# Mutating a minibinder against RecR

The target is recombination protein RecR from the PVC group, possibly a single domain of it.

Target sequence: MRYPEHLLKLIHILKKFPGVGHKSAERFAFHLLNWPMEHLIELSETVKNTKDKIKQCLNCGCLTDEAACYFCDINQRDSQIICVTAFPRDVFSIEETHEYRGLYHVLGGVLSPLENRGPEHLSISRLKHRIQDLQIKEVVIALDSTLEGDATALFLKQELAADDIQISRLAFGLPMGSSLDYVDGGTLARALAGRSRF

Starting binder sequence: MSEEEARERRRRFLIIFFALDDMFLEKYGPEYADEREREAREQLEEARRQGDEDLAAGLEDMLREIERFRRRRRRRRQ

Folding the sequences together gives this model.
């Protein structure tokens, strides 16, 4: 390698972005060398201040730059319905529809069998407390229709089941919508009929 | 939460996960079976190395289900 050490460091850092390989990181690094100093300073300060300027609400998990979380404000939002997402970014995708005015709850991910961590690593217990404390009438599960997302949604349905709570599913990133039929008794009955070896 | 309660909640998740894994096998057929078998064998070796008995048992069941799936398809073509 014949590059200056600082250029190698730039390339290394840029490669940490998902979908950015060595060739792309190299192009970005050389492009940065051509920026005016003013633009480099702006980039540096914006990146440096990211975690100070953007906070994650301790109650709902949404991203906010205000002391009071807008997504938790029951004066501005319908407090009878809560939409469950995996990541804070998903909240903004739903907000862009302009069709949802309820509360949110960000789990912090989806459950995975490959992680030797149980469901306690997600914000499920806080969700259950919020449902009780706010007397939520409907929970909308907005998890992607991947194997892990589907498994997490079904697990949540079992964890949250109660006679006075309606649970529904909203599909992301797929052409098909979700409904109560997605998690219906047929799916669960097949799972129980001969697959319980645990 | 006790350690036993946490383990039991994880077992419930694993049951759900592998039931869906089996449904994906039926829905997507042989291509899913081939890729999933390779993944499951690697995951099983790692689960055994880590002493993760619950995950290992689920993966063993999935591998048996893949074999049953292949036998059913072979019989239907005959």
């Amino acid at each position: 390698m014949r590059y200056p050490e600082h250029l190698l460091k730039l390339i290394h850092i840029l490669k940490k972005f998902p979908g950015v390989g060595h060739k792309s990181a190299e192009r970005f690094a050389f492009h940065l060398l051509n920026w005016p100093m003013e633009h480099l300073i702006e980039l540096s300060e914006t990146v440096k201040n990211t975690k100070d300027k953007i906070k994650q609400c301790l109650n709902c998990g949404c991203l906010t730059d205000e002391a009071a979380c807008y997504f938790c404000d029951i004066n501005q939002r319908d407090s009878q319905i809560i939409c469950v997402t995996a990541f804070p970014r998903d909240v903004f995708s739903i907000e862009e529809t302009h069709e949802y005015r309820g509360l949110y709850h960000v789990l912090g991910g989806v459950l995975s069998p490959l992680e030797n961590r149980g469901p306690e690593h997600l914000s499920i217990s806080r969700l259950k407390h919020r449902i009780q404390d706010l007397q939520i009438k409907e929970v909308v599960i907005a998890l992607d229709s991947t194997l892990e997302g589907d498994a997490t949604a079904l697990f949540l349905k079992q964890e949250l089941a109660a006679d006075d709570i309606q649970i529904s599913r909203l599909a992301f990133g797929l052409p098909m919508g979700s409904s109560l039929d997605y998690v219906d008794g047929g799916t669960l009955a097949r799972a129980l009929a001969g697959r319980s070896r645990f | 939460m006790s350690e036993e309660e946490a383990r039991e909640r994880r077992r419930r998740f694993l049951i759900i996960f592998f039931a869906l894994d089996d449904m994906f096998l039926e829905k997507y057929g042989p291509e899913y079976a081939d890729e999933r078998e390779r993944e499951a064998r690697e995951q099983l070796e790692e689960a055994r190395r880590q002493g993760d008995e619950d995950l290992a048992a689920g993966l063993e069941d999935m591998l048996r289900e893949i074999e049953r799936f292949r036998r059913r398809r072979r019989r239907r073509r005959q």

All structures and effects on binding described here come from computation, not measurement.

## F17Y + Q50R

With F17Y + Q50R, predicted affinity is higher than for the starting binder. On binder helix 1, Y17 keeps the old ring's contacts with target P113, L147, E148 and A151. On helix 2, Q50 had no lasting partner, whereas the longer R50 hydrogen-bonds to target N116 and the backbone of L114. The pose shifts, bringing binder L55 against L114 too. A firmer hold on this loop may explain the gain, though neither mutation is tested alone. This variant becomes the reference, the design on which further mutations are made.

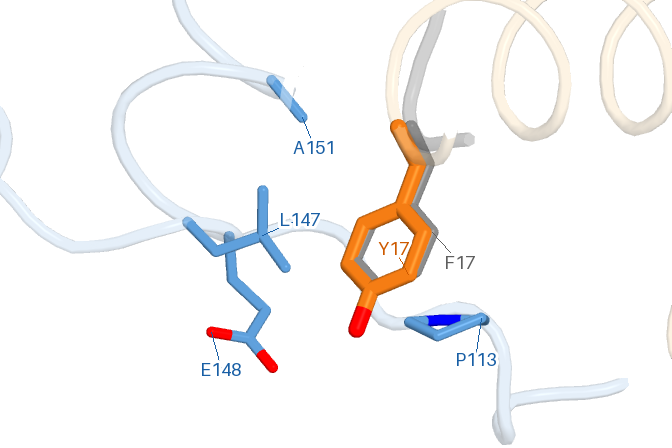
F17Y beside target P113, L147, E148 and A151, with the old side chain gray, the new one orange and target residues blue. Here and below, any dashes link polar atoms that lie close in one sampled model; only those that persist from model to model count as bonds in the text.

## E46R + L55Q

The variant E46R + L55Q scores far below the reference and is dropped. Binder E46 only grazed target L114, and R46 finds no stable partner. On helix 3, L55 lay against target P113 and L114, while Q55 hydrogen-bonds to their backbone and touches N116. The binder moves, and its R10 loses a hydrogen bond to P113. The new polar contacts may be a poor exchange for leucine's nonpolar cover.

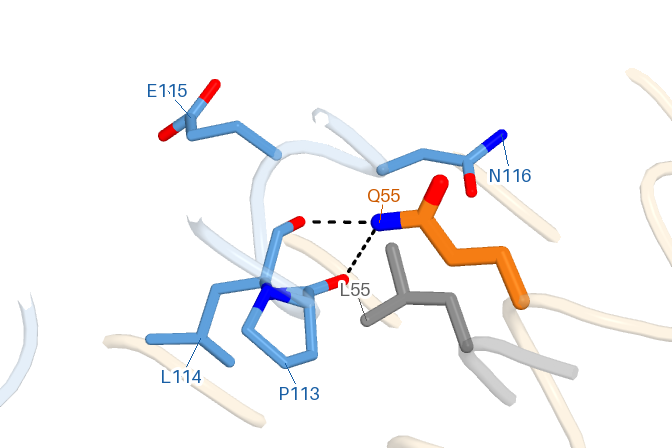
L55Q near target P113, L114, E115 and N116, with the old binder laid onto the new pose.

## L20I + L55M

The modelled interface deteriorates with L20I + L55M, so the reference stands. On helix 1, I20 retains leucine's contacts with target D150, A151 and L154 and adds L147. M55, however, touches target P113 without reaching L114, and binder R50 loses its bond to N116. A looser grip on the loop plausibly outweighs the added contact.

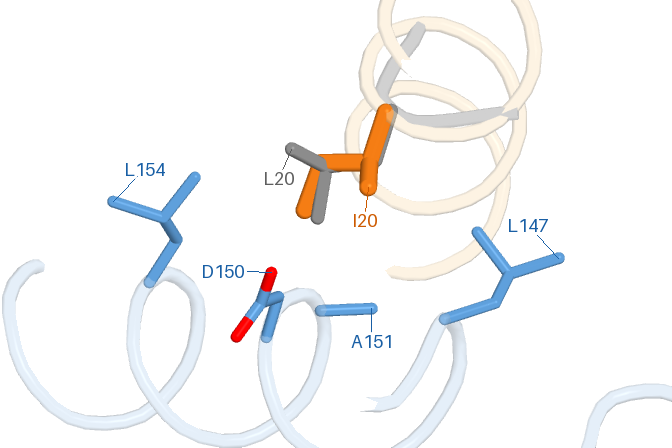
L20I among target L147, D150, A151 and L154.

## Y17F + L20A + Y32F

Combining Y17F + L20A + Y32F lowers predicted affinity, and the reference is kept. F17 retains the tyrosine's partners and adds target L111, while F32 on helix 2 trades a faint contact with target L147 for M176. The small A20 reaches only target L154, giving up D150 and A151. Alanine may leave this helical surface underfilled, although a shift in pose complicates that reading.

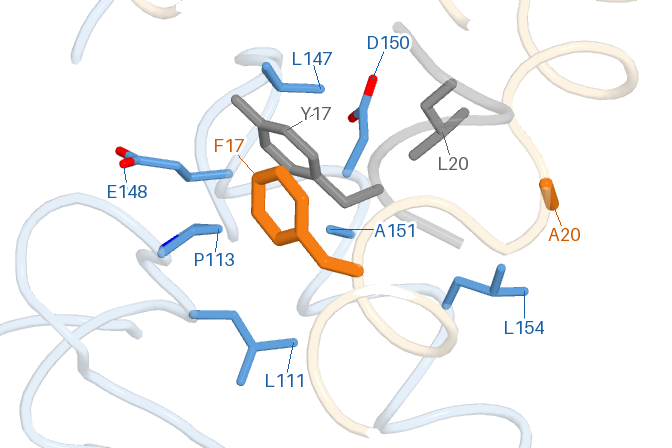
Y17F and L20A with target L111, P113, L147, E148, D150, A151 and L154.

## F13L + Y28F

F13L + Y28F is far inferior by the score and is discarded. In the reference, binder F13 nestles among target L111, S112, P113, A151 and F155, and Y28, further along helix 1, rests on M176. The variant cannot be placed reliably, so its contacts are unknown. Branched leucine may fit the hydrophobic site poorly, but the lost Y28 hydroxyl could also matter.

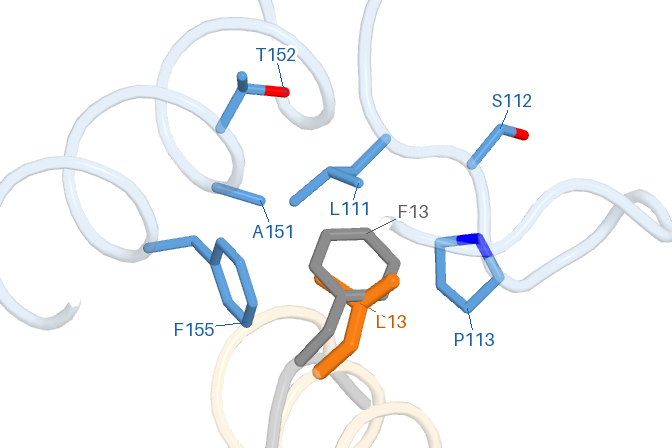
F13L with target L111, S112, P113, A151, T152 and F155.

## R10I + Y17M

For R10I + Y17M, predicted affinity is much lower, leaving the reference unchanged. Binder R10 touched target G118 and hydrogen-bonded to the P113 backbone, which an isoleucine side chain cannot do. Methionine removes the ring that spanned target P113 and L147. No trustworthy binding arrangement emerges, so either loss could be responsible.

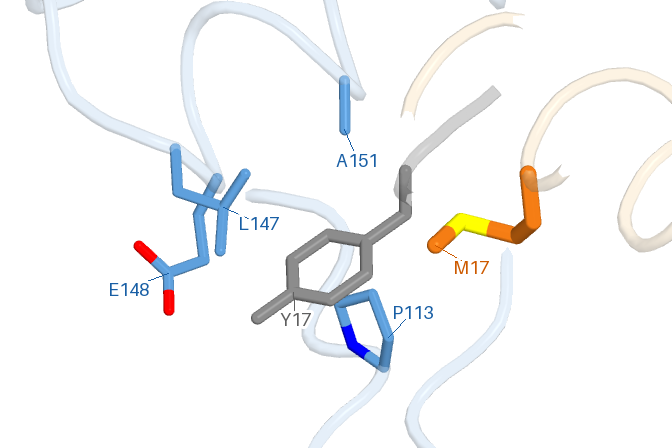
Y17M beside target P113, L147, E148 and A151.

## F13M + I16Q

The pair F13M + I16Q scores far below the reference and is set aside, with the binder's position left uncertain. M13 is flexible but still hydrophobic. Q16 puts a polar amide where isoleucine met target A151, L154 and F155. Burying an amide without hydrogen-bond partners is costly, which makes I16Q a reasonable suspect.

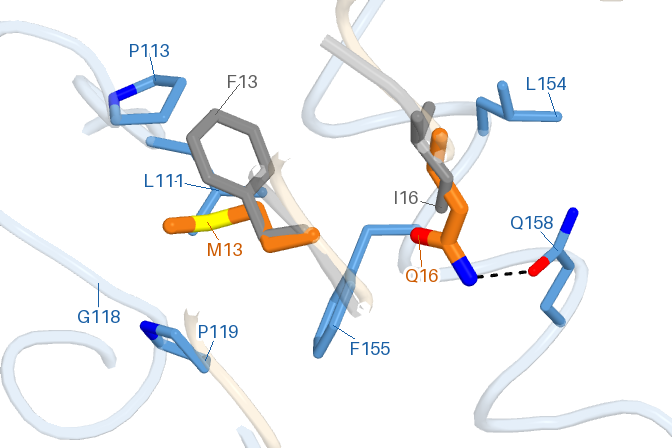
F13M and I16Q with target L111, P113, G118, P119, L154, F155 and Q158.

## R9K + I16Q + E46R

With R9K + I16Q + E46R, predicted affinity again falls sharply, and the reference stays. Binder R9 lay against target P119 and formed salt bridges with E120 and E159; lysine keeps the charge with less reach. R46 reverses a charge at the interface's edge. No dependable pose shows what they do, but the recurrence of I16Q suggests that position 16 needs a nonpolar side chain.

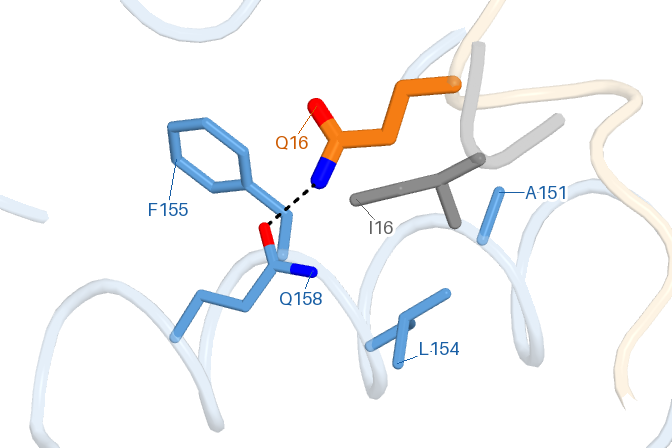
I16Q facing target A151, L154, F155 and Q158.

## Y28R + E46Q

Y28R + E46Q is inferior by the score and is not retained. The binder's Y28 ring lay against target M176, which R28 only brushes, and Q46 loses the glutamate's marginal contact with target L114. An aromatic face probably suits methionine better than a flexible, charged chain does.

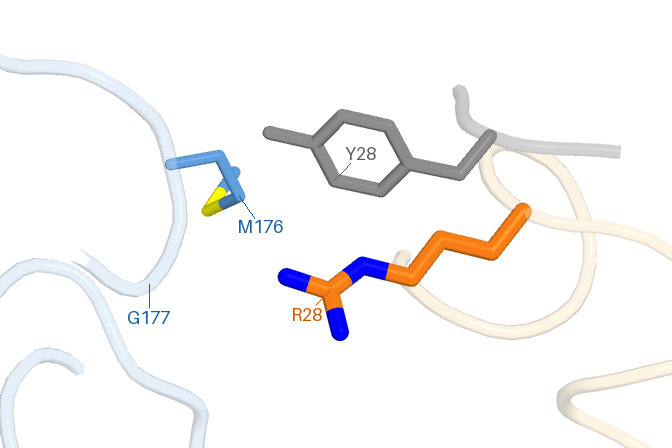
Y28R near target M176 and G177.

## F13M + L20V + F24H

The modelled interface improves with F13M + L20V + F24H, all on helix 1. M13 keeps target L111, P113 and F155, exchanging S112 and A151 for G118 and P119. V20 holds target D150 and A151 and swaps L154 for L147. H24 still touches target T146 and L147, leaves M176, and makes a hydrogen bond to D150 that phenylalanine could not.

The pose shifts: binder E39 meets target L114, while binder R9 loses its salt bridge to E120 and approaches the like-charged K128. The smaller side chains may let the helix settle differently, but no single mutation can be credited. This variant is the new reference, and its tolerance of M13 adds to the earlier suspicion of I16Q.

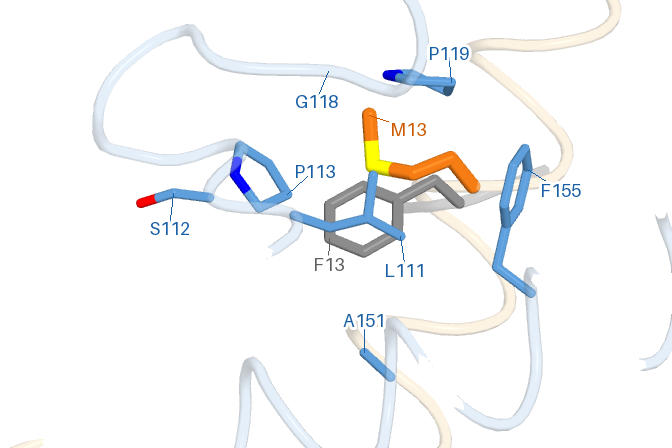
F13M among target L111, S112, P113, G118, P119, A151 and F155.

## L14K + Y32S

Predicted affinity drops steeply with L14K + Y32S, and neither is kept. Binder L14 covered target P113, which K14 hardly reaches, and S32 loses tyrosine's faint contact with target L147. Binder E39 also leaves L114. New polar contacts from binder R10 to target N116 and E120 do not compensate, suggesting that the proline needs a hydrophobic neighbor.

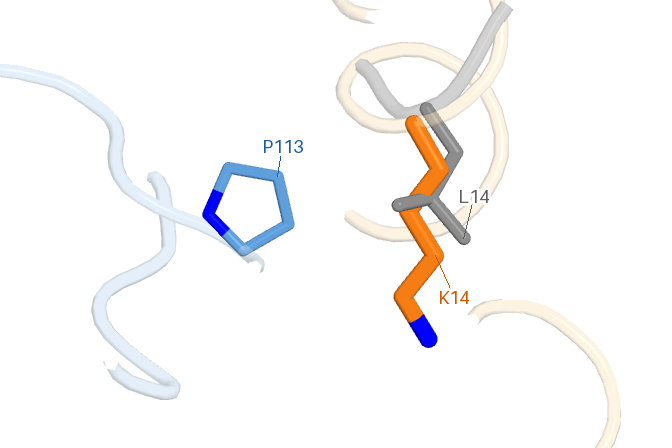
L14K next to target P113.

## Y17F + V20L

Restoring the starting residues with Y17F + V20L scores far below the reference, which stays in place. F17 keeps target P113, L114 and L147 but loses A151. L20 trades target L147 for L154, and binder H24 slips off T146. Leucine may be too bulky for the shifted pose, though these modest changes do not fully explain the drop.

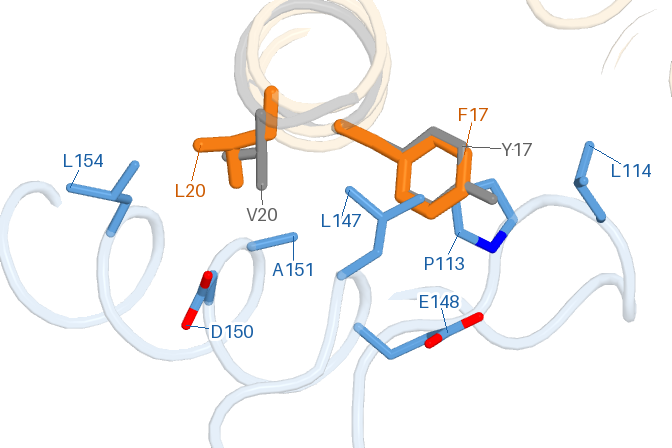
Y17F and V20L with target P113, L114, L147, E148, D150, A151 and L154.

## Y17F + V20I + Q43E

Y17F + V20I + Q43E has much lower predicted affinity and is also dropped. F17 exchanges target L114 for E148, and I20 adds target L154 to valine's contacts. On helix 2, E43 touches target L114 as glutamine did, now placing a charge beside it, while binder E39 loses that contact. The contacts offer no clear cause. Y17F recurs here, hinting that the hydroxyl matters, but it is never tested alone.

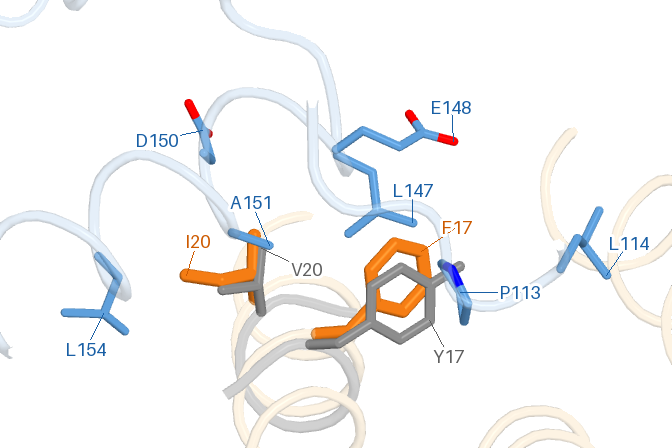
Y17F and V20I with target P113, L114, L147, E148, D150, A151 and L154.

## I16M + H24Q + Y28F

The modelled interface deteriorates greatly with I16M + H24Q + Y28F, so the reference holds. M16 keeps target F155 but abandons A151 and L154 for Q158. Q24 preserves the hydrogen bond to target D150 and the L147 contact but loses T146, and F28 moves from target M176 to R190. Side-chain shape seems to matter beyond hydrophobicity or hydrogen bonding alone.

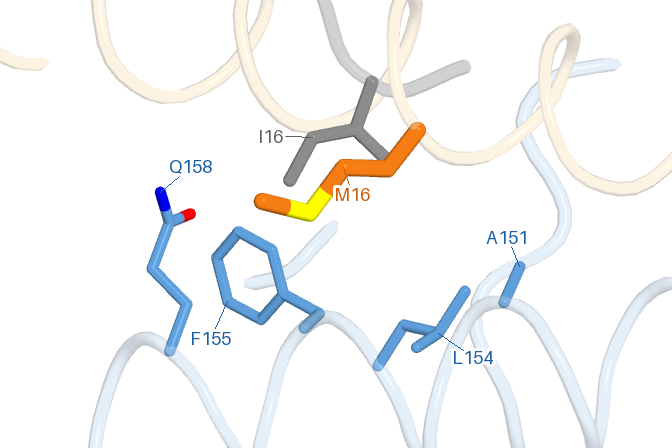
I16M near target A151, L154, F155 and Q158.

## Y17L + Y28R + E39S

Y17L + Y28R + E39S scores below the reference and is not adopted. L17 keeps target P113 and A151 but loses L114 and L147. R28 maintains contact with target M176, while the short S39 no longer reaches L114. Binder R10 and R50 gain hydrogen bonds to the target's backbone, apparently too little to offset the lost packing.

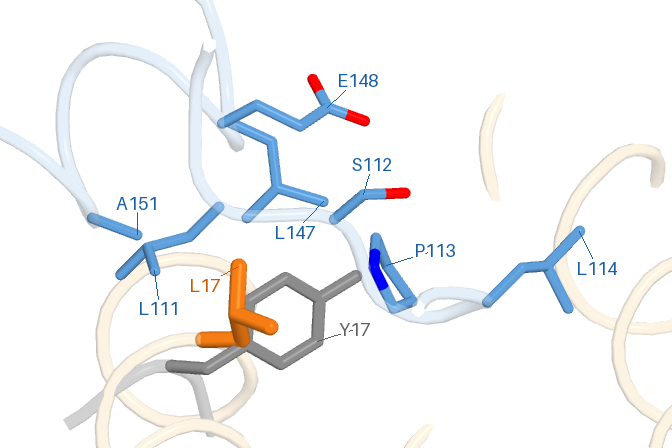
Y17L with target L111, S112, P113, L114, L147, E148 and A151.

## R9Q + Q43G

With R9Q + Q43G, predicted affinity is about the same, and the reference is retained. Q9 still touches target P119 and F155, shedding both the salt bridge to E159 and the repulsion from K128, effects that may cancel. G43 nearly loses target L114 and binder E39 leaves it, but binder L59 comes into contact, perhaps compensating.

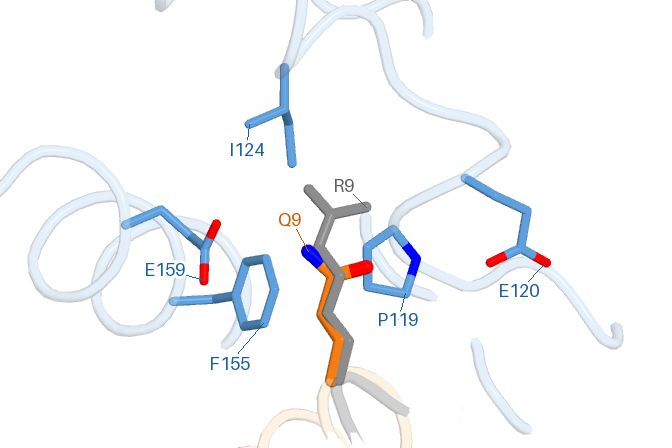
R9Q near target P119, E120, I124, F155 and E159.

## What the target wants from a binder

The best design carries F13M, F17Y, L20V, F24H and Q50R. It scores far above the starting binder, and its interface is predicted with confidence.

Final binder sequence: MSEEEARERRRRMLIIYFAVDDMHLEKYGPEYADEREREAREQLEEARRRGDEDLAAGLEDMLREIERFRRRRRRRRQ

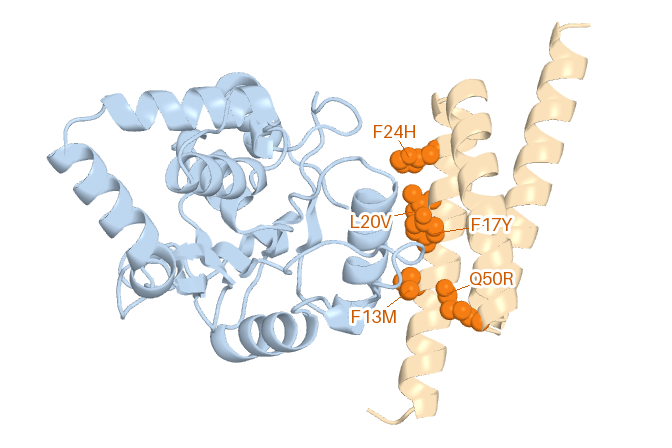
The final complex, with the target pale blue, the binder pale orange and side chains that differ from the start as orange spheres.

The predictions favor a largely hydrophobic face on binder helix 1, though mutations were always combined and individual preferences remain inferences. Binder M13 and L14 cover the target loop around P113, compact I16 fits against target A151, L154 and F155, and aromatic Y17 links the loop to target L147. Alongside M13, small, branched V20 suits target L147 and A151, while H24 combines ring packing with a hydrogen bond to target D150.

At the edges, the models favor binder Y28 against target M176 and helix 2 side chains that reach L114. Binder R12 forms a salt bridge with target E159, whereas the charge at position 9 appears dispensable. R50 is carried along, but its early loop contacts do not persist in the final model.

The predictions argue against polar or charged replacements at binder positions 14, 16 and 55, against removing the ring or hydroxyl at 17 or 28, and against alanine at 20 or a larger residue there once the pose has shifted. Extra hydrogen bonds generally fail to make up for lost nonpolar packing in these models.